The target is a DNA-binding protein from Nitrospirota. The site is a helical surface where hydrophobic side chains lie among arginines and lysines, and the binder is a nanobody that meets it with all three CDR loops.

Target sequence: MVETIENKQDREAMAVEEMKRASDELRSARVLYDNKLYFKSASSAYYAVYHSAKALLLLKGIAPKSHEGVERMFALHYIRSGEIEIQIGKTIGKLMKMREEADYYPEVPFEKNETLSAIKMATAFVRTARERIKEKNFT

Starting nanobody: QVQLVESGGGLVQSGDSLRLSCTASGRISNFLVIGWYRQAPGKRRELVADIYFDGDTNYADSVKGRFTISRDNTKDTVYLQMNSLKPEDTAVYYCNAFDASTLQDYWGKGTQVTVSS

The two are predicted to dock like this:
Amino acid sequence: MVETIENKQDREAMAVEEMKRASDELRSARVLYDNKLYFKSASSAYYAVYHSAKALLLLKGIAPKSHEGVERMFALHYIRSGEIEIQIGKTIGKLMKMREEADYYPEVPFEKNETLSAIKMATAFVRTARERIKEKNFT
Amino acid sequence: QVQLVESGGGLVQSGDSLRLSCTASGRISNFLVIGWYRQAPGKRRELVADIYFDGDTNYADSVKGRFTISRDNTKDTVYLQMNSLKPEDTAVYYCNAFDASTLQDYWGKGTQVTVSS
């Protein structure tokens, strides 16, 4: 399910708010990791990516309503266009799959190394999104 | 406002070692990741090595086994030990730190490393 946002100022304001959410999630991921709450830390890393991907899509007037919609629309509008490197762009799907697999196997603990990997991938993605927003918005 | 100051660059011969330092005006423990990029003339800036808040490290394939990144939080300094230097390592080396709370990247002014054959 995808909405379109036609007003440019609305798109930019919404993208800024999504990036603030992404920043909060990255900070939370670090705090949770430091406290050995690895599943919740990785979940926050995923949401940092989710919100920054939404921010980039909003710059193109696209507002998916589901996690799968965000992944699909990001691939279509940023990866296939060549605007974002494929390895960075695949972060959304990788982190979503990690979270789903942890839910499916609750007896297997979510480990430190997997969580740090999630934080590293999220950091790279959010840095990339921020750079692109700066190039387009200049707020 | 964070300032990053690089030092330790210079002119060396192939096979030599150099150690770069990057000292921050703020606490380096506050950054999610801090590290080194380099840019050779006519080329894009590329990641060399970085170190995450918990001590984990990442290296470009071209420097694995030769370069080592480390940090000293008490001195707010990050080091890049560069062994077995090659002419291909010639570049300006920049320190970079990423602050997740503001999504801000901070960059140093760079230090020149030149490796002659």
């Amino acid at each position: 399910m995808v909405e379109t946002i036609e007003n440019k100022q609305d798109r930019e304001a919404m993208a800024v708010e999504e990036m603030k959410r992404a920043s909060d999630e990255l900070r939370s991921a670090r705090v949770l990791y430091d406290n050995k709450l690895y599943f919740k830390s990785a979940s926050s890393a995923y949401y940092a990516v989710y919100h920054s991907a939404k921010a980039l899509l909003l710059l193109k007037g696209i507002a998916p309503k589901s996690h799968e919609g965000v992944e699909r629309m990001f691939a279509l509008h940023y990866i296939r266009s060549g605007e974002i490197e494929i390895q960075i762009g695949k972060t959304i799907g990788k982190l979503m799959k990690m979270r789903e697999e942890a839910d499916y196997y609750p007896e297997v603990p979510f480990e430190k190394n997997e969580t740090l990997s999630a934080i590293k991938m999220a950091t790279a993605f959010v840095r990339t999104a921020r750079e692109r927003i700066k190039e387009k918005n200049f707020t | 406002q964070v300032q990053l100051v690089e030092s330790g660059g210079g002119l060396v011969q192939s096979g030599d070692s150099l150690r770069l330092s990057c000292t921050a005006s703020g606490r380096i423990s506050n950054f999610l990741v801090i590290g080194w990029y380099r840019q050779a003339p006519g080329k894009r800036r590329e990641l060399v090595a970085d170190i995450y808040f918990d001590g984990d490290t990442n290296y470009a394939d071209s420097v694995k086994g030769r370069f080592t990144i480390s940090r000293d939080n008490t001195k707010d300094t990050v080091y890049l030990q560069m062994n077995s230097l090659k002419p291909e390592d010639t570049a300006v080396y920049y320190c970079n730190a990423f602050d997740a709370s503001t999504l801000q990247d901070y960059w140093g002014k760079g230090t020149q490393v030149t490796v002659s054959s």

Residues are numbered sequentially along each chain, not by an antibody scheme. All structures and effects on binding here are computational predictions, and none has been measured.

At the start, CDR1 lies by the target's L26 and R30, CDR2 by its Y33, L116 and K120, and CDR3 by its S23, R127 and R130. Each variant is made from the best design so far, called the baseline, and compared with it.

Problem. What does D54V+L103G, in CDR2 and CDR3, do to the nanobody?

Solution. It makes a much poorer predicted binder. Binder D54 hydrogen-bonds to target Y33 in the baseline, while L103 nestles among the target's M19, S23, V126 and R130. Valine cannot make that bond, and glycine has no side chain to fill that space. The variant cannot be placed reliably on the target, and either loss could be responsible.

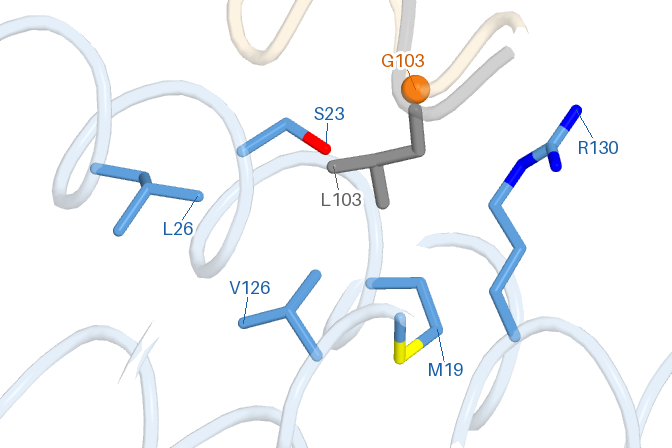
L103G beside target M19, S23, V126 and R130, with the old side chain gray, the new residue orange and the target's residues blue. The close-ups each come from a single predicted structure, whose polar contacts are dashed; the text follows the consensus of the predictions, so the two can differ.

Problem. How does F31Q+L103K, in CDR1 and CDR3, compare?

Solution. This is also a much poorer predicted binder, with no dependable bound arrangement. Binder F31 only grazes target R30 to begin with. Lysine at 103 would bring a charge near the target's hydrophobic M19 and V126 and its positive R130, a plausible mismatch, though the edits are not separated.

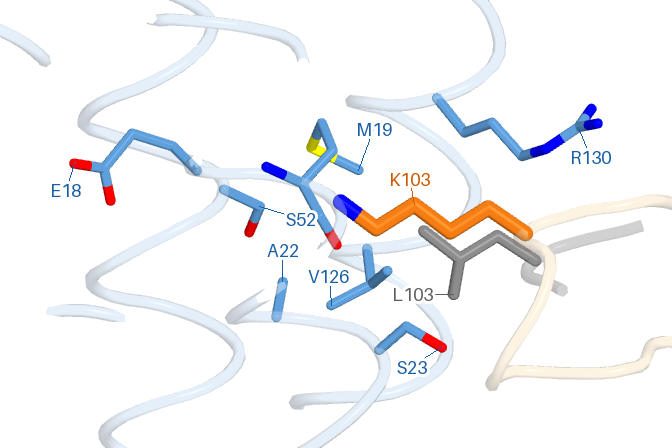
L103K overlaid on the baseline pose, near target M19, S23, V126 and R130.

Problem. What happens with D54W alone, in CDR2?

Solution. The variant is a poorer predicted binder. Tryptophan rests against target L116 and K120 but gives up aspartate's hydrogen bond and packing with target Y33. Neighbouring binder F53 also loses contact with L116. The extra bulk seems a poor trade for a well-placed polar bond.

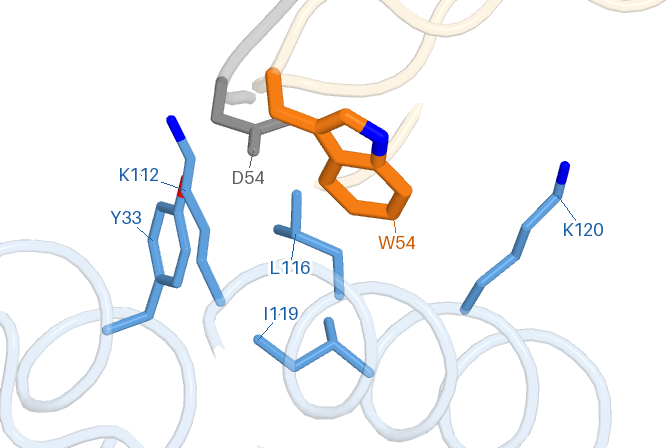
D54W with target Y33, L116, I119 and K120.

Problem. And S101Y, in CDR3?

Solution. It is a much poorer predicted binder. Like serine, tyrosine hydrogen-bonds through its backbone to target S23 and lies against target R27. The contacts are unchanged and do not explain the large drop.

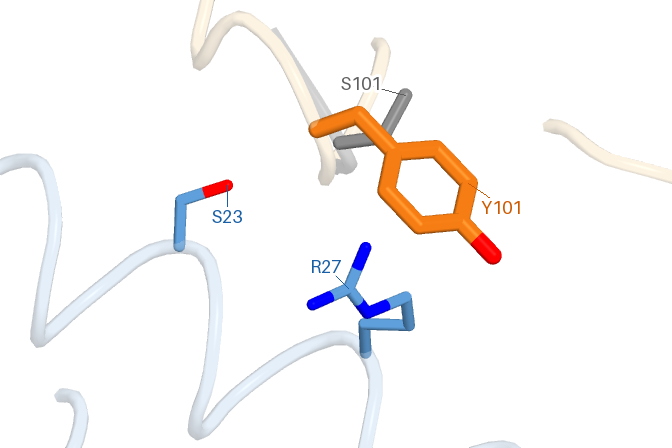
S101Y with target S23 and R27.

Problem. L32A+A100V shrinks a CDR1 side chain and enlarges one in CDR3. What follows?

Solution. The result is a poorer predicted binder. Binder L32 leans on target L26 and R30, whereas alanine only brushes target T123. Valine at 100 keeps the backbone bond to target S23 and the contact with L26, and also reaches R27, but binder F98 leaves L26. Thinner coverage of that leucine may be the cost, from either edit.

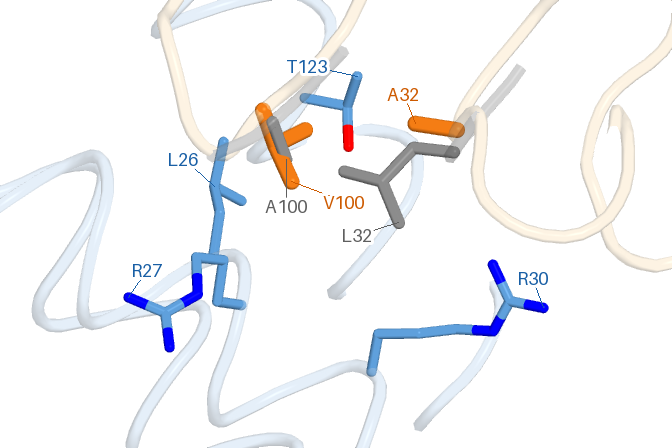
L32A+A100V with target L26, R27, R30 and T123.

Problem. What is the effect of V33G, in CDR1?

Solution. It gives a poorer predicted binder. Valine only skims target T123 and R127, and glycine makes no lasting contact. Elsewhere, binder D56 gains packing against target K120, but binder Y52 loses target T123 and binder F98 loses target L26. Valine may therefore help position the residues around it.

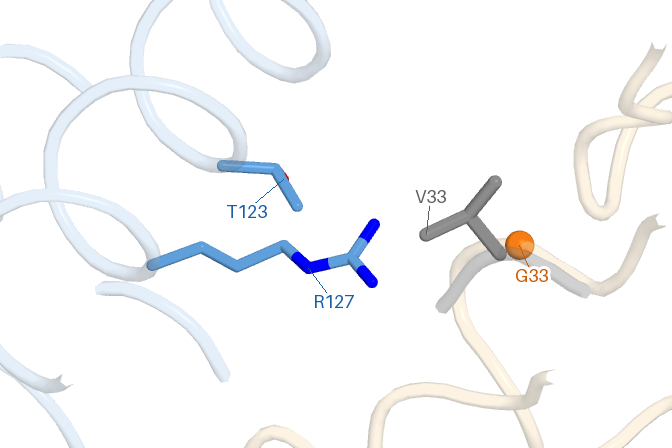
V33G with target T123 and R127.

Problem. How does A100N, placing a polar amide in CDR3, fare?

Solution. This variant is a poorer predicted binder. Asparagine touches target R30 in place of alanine's backbone bond to S23 and contact with L26. Binder S101 and L103 also lose their packing with target R27 and R130, respectively, which suggests that the loop shifts.

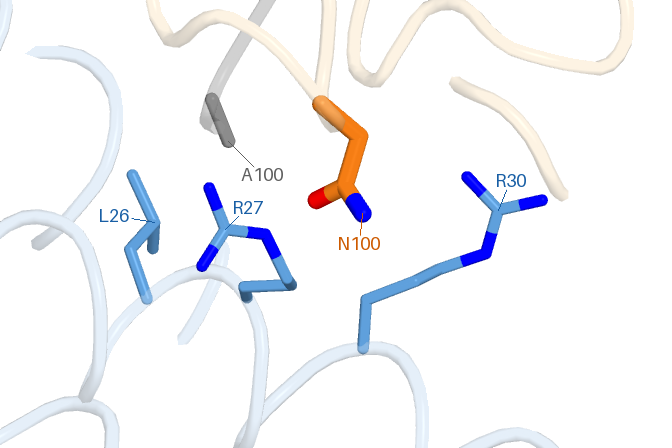
A100N with target L26, R27 and R30.

Problem. N58D turns a CDR2 amide into an acid. What would you expect?

Solution. The variant is a better predicted binder. Asparagine scarcely meets target K120, but aspartate forms a salt bridge with it. The side chain keeps nearly the same shape while gaining a charge that complements the lysine, which binder D56 already engages. N58D is carried into the baseline.

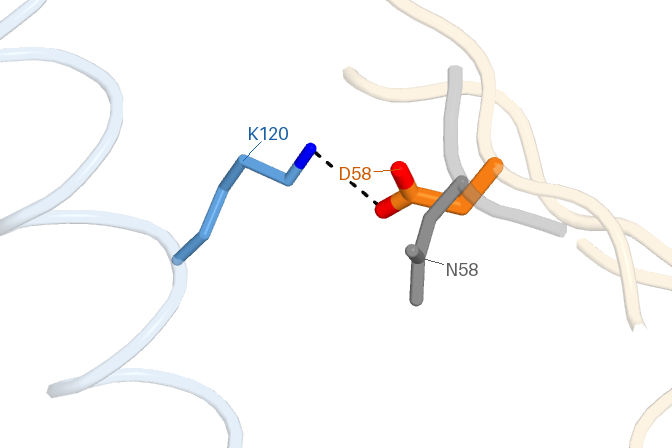
N58D with target K120.

Problem. From this baseline, what does D58G do?

Solution. It yields a poorer predicted binder. The salt bridge to target K120 disappears, and glycine has no stable contact to replace it. Aspartate's advantage over both asparagine and glycine points to the charge as the useful feature.

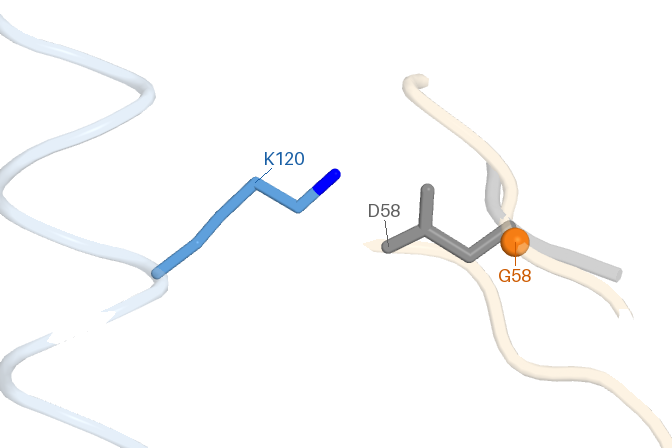
D58G with target K120.

Problem. Y52F removes a hydroxyl from CDR2. How does it compare?

Solution. It is about as good a predicted binder as the baseline. Either ring sits against target K120 and T123, so the hydroxyl appears to add little. The baseline keeps tyrosine.

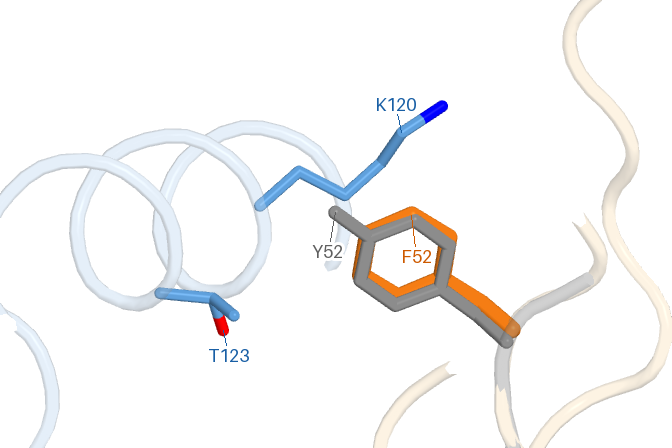
Y52F with target K120 and T123.

Problem. What about an aromatic ring in CDR3, through A100F?

Solution. The variant is a much poorer predicted binder. Phenylalanine keeps alanine's contacts with target S23 and L26 and adds R27. Yet other contacts of the current baseline vanish: binder F31's backbone bond to target R30, binder L32's contact with target T123, and binder D54's packing against target Y33. Making room for the ring may unseat the other loops.

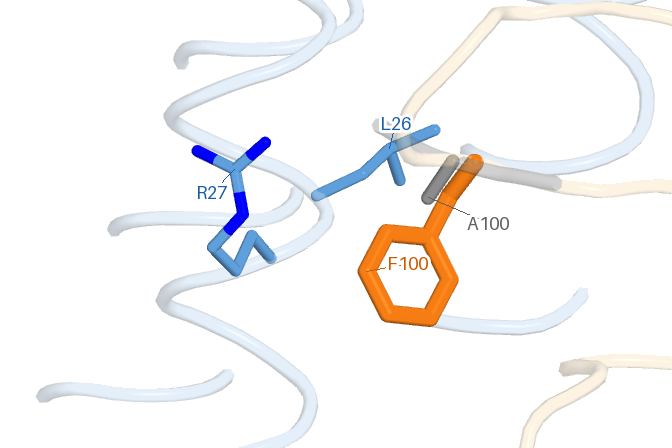
A100F with target L26 and R27.

Problem. V33I+A100L enlarges aliphatic side chains in CDR1 and CDR3. What is the result?

Solution. It is a much poorer predicted binder. Isoleucine settles against target T123, and leucine retains the contacts with target S23 and L26. However, the backbone bonds from binder F31 to target R30 and from binder S101 to S23 are lost, as is binder F98's contact with L26. Crowding at 100 would fit the earlier variants, though V33I may contribute.

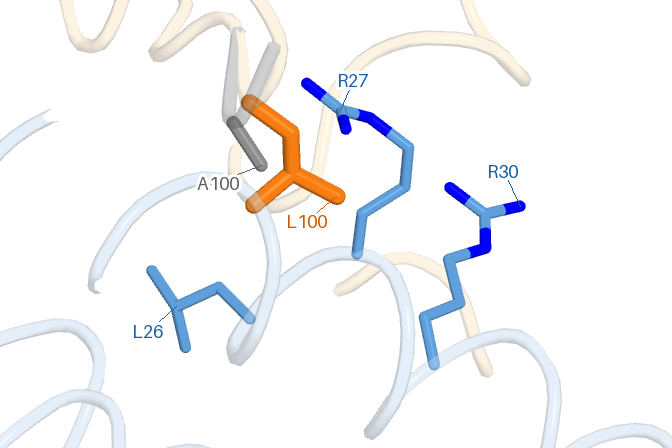
A100L with target L26, R27 and R30.

Problem. Where does F31V+L103H, in CDR1 and CDR3, leave the design?

Solution. It becomes a much poorer predicted binder. Valine loses the backbone bond to target R30. Histidine contacts target S23 and R27 and makes a backbone bond to R130, but leaves the hydrophobic M19 and V126. Binder Y37 gains a hydrogen bond to target R127, while binder D54 and D56 come away from target Y33 and L116. The new polar bonds apparently cannot repay the combined losses.

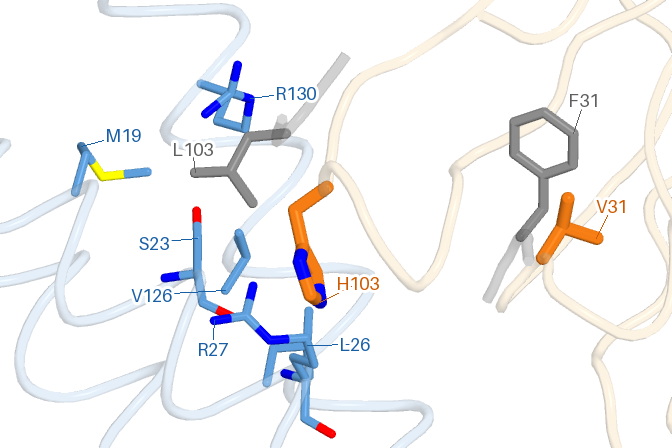
F31V+L103H with target M19, S23, R27, V126 and R130.

Problem. What do you predict for L32M+Q104E, also in CDR1 and CDR3?

Solution. This is a better predicted binder. Glutamine at 104 hardly reaches target R130 and K134, whereas glutamate forms salt bridges with them. Methionine keeps leucine's contacts with target L26 and T123 but drops R30, and binder S101 loses target R27. Charge pairing is an attractive explanation, but neither edit is tested alone. Both join the baseline.

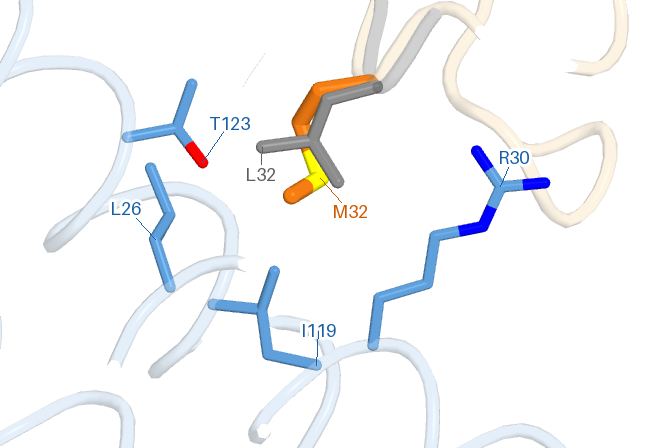
L32M with target L26, R30, I119 and T123.

Problem. D54F+D105W exchanges acids in CDR2 and CDR3 for aromatics. How does that turn out?

Solution. The variant is a much poorer predicted binder. Phenylalanine spreads over target Y33, L116, I119 and K120, without the hydrogen bond to Y33. Tryptophan lies along target R130, E131 and K134, without the salt bridge to R127. Binder S101 and L103 gain contacts while D56 and F98 lose some. Broader packing seems not to replace the specific polar pairings.

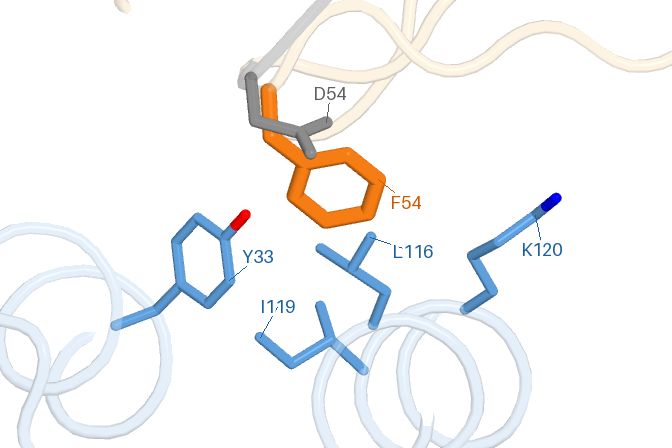
D54F with target Y33, L116, I119 and K120.

Problem. What comes of F31R+L103Q, in CDR1 and CDR3?

Solution. A much poorer predicted binder results, with no trustworthy placement on the target. Arginine would put a positive charge near target R30, where binder F31 makes its backbone bond. Glutamine would put a polar group where leucine meets target M19 and V126. Either could be unfavorable.

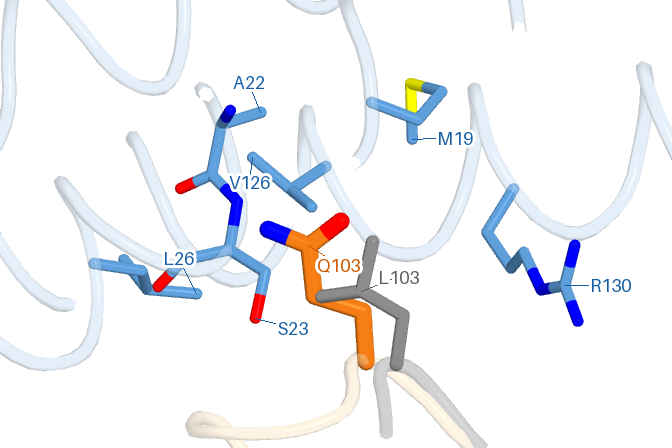
L103Q overlaid on the baseline pose, near target M19, S23, V126 and R130.

Problem. V33E+D58W adds an acid to CDR1 and removes one from CDR2. What is the balance?

Solution. It is a poorer predicted binder. Glutamate turns valine's marginal contact with target R127 into a salt bridge, and binder M32 picks up target R30. Tryptophan, though, forfeits the bridge to target K120 and finds no lasting partner. That loss echoes D58G, but the effect of V33E alone remains unknown.

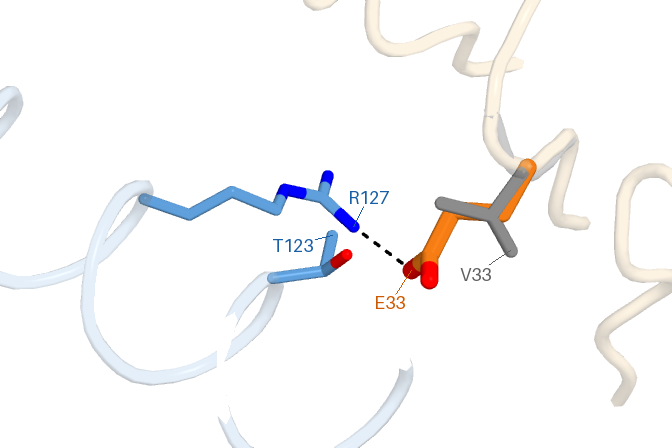
V33E with target T123 and R127.

Problem. How does F53I+L103H, in CDR2 and CDR3, perform?

Solution. It is a much poorer predicted binder. Binder F53 fits among target R30, Y33, L116 and I119, while isoleucine only grazes R30 and L116. Of leucine's partners, histidine keeps just target S23. New contacts appear, including a salt bridge from binder R44 to target E135, but binder F31 and D54 lose their hydrogen bonds. Disturbing both hydrophobic patches probably outweighs the gains.

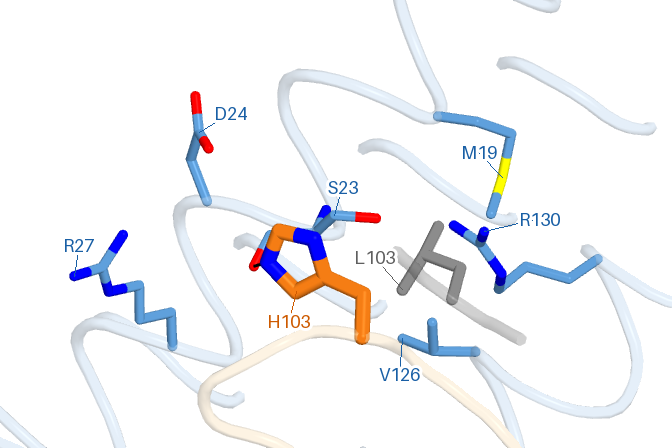
L103H with target M19, S23, V126 and R130.

The best design overall carries L32M+N58D+Q104E. It is a much better predicted binder than the starting nanobody, and its interface is modelled with confidence.

Final sequence: QVQLVESGGGLVQSGDSLRLSCTASGRISNFMVIGWYRQAPGKRRELVADIYFDGDTDYADSVKGRFTISRDNTKDTVYLQMNSLKPEDTAVYYCNAFDASTLEDYWGKGTQVTVSS

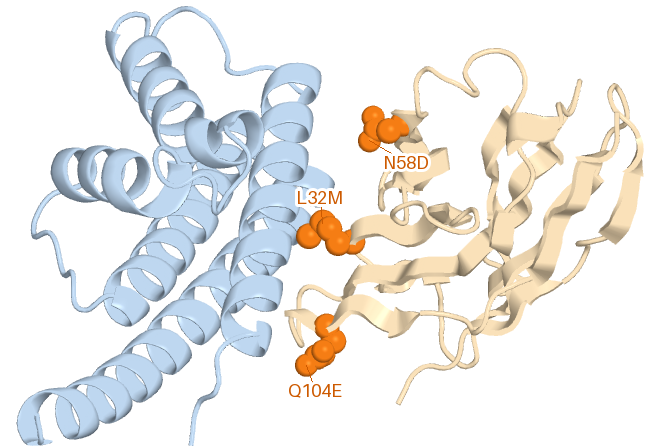
The final complex, with the target pale blue, the binder pale orange and the side chains of L32M+N58D+Q104E as orange spheres.

What, then, does this target want? The predictions favor a hydrophobic core: an aromatic ring at binder 53 against target Y33, L116 and I119, another at 98 against target L26, T123 and R127, and leucine at 103 against target M19 and V126. Every variant replacing L103 is a much poorer predicted binder, although each carries a second edit, and F98 is never edited. Binder position 52 accepts tyrosine or phenylalanine, and leucine or methionine at 32 covers target L26.

Around that core, the predictions favor acids facing the target's basic residues: binder D56 and D58 at K120, E104 at R130 and K134, and D105 at R127. They also favor keeping binder D54 for its hydrogen bond to target Y33, valine at binder 33, and small residues at 100 and 101, where the backbone bonds to target S23. They disfavor bulk at those last two positions, glycine or polar side chains at 103, and trading a paired acid for a large aromatic ring.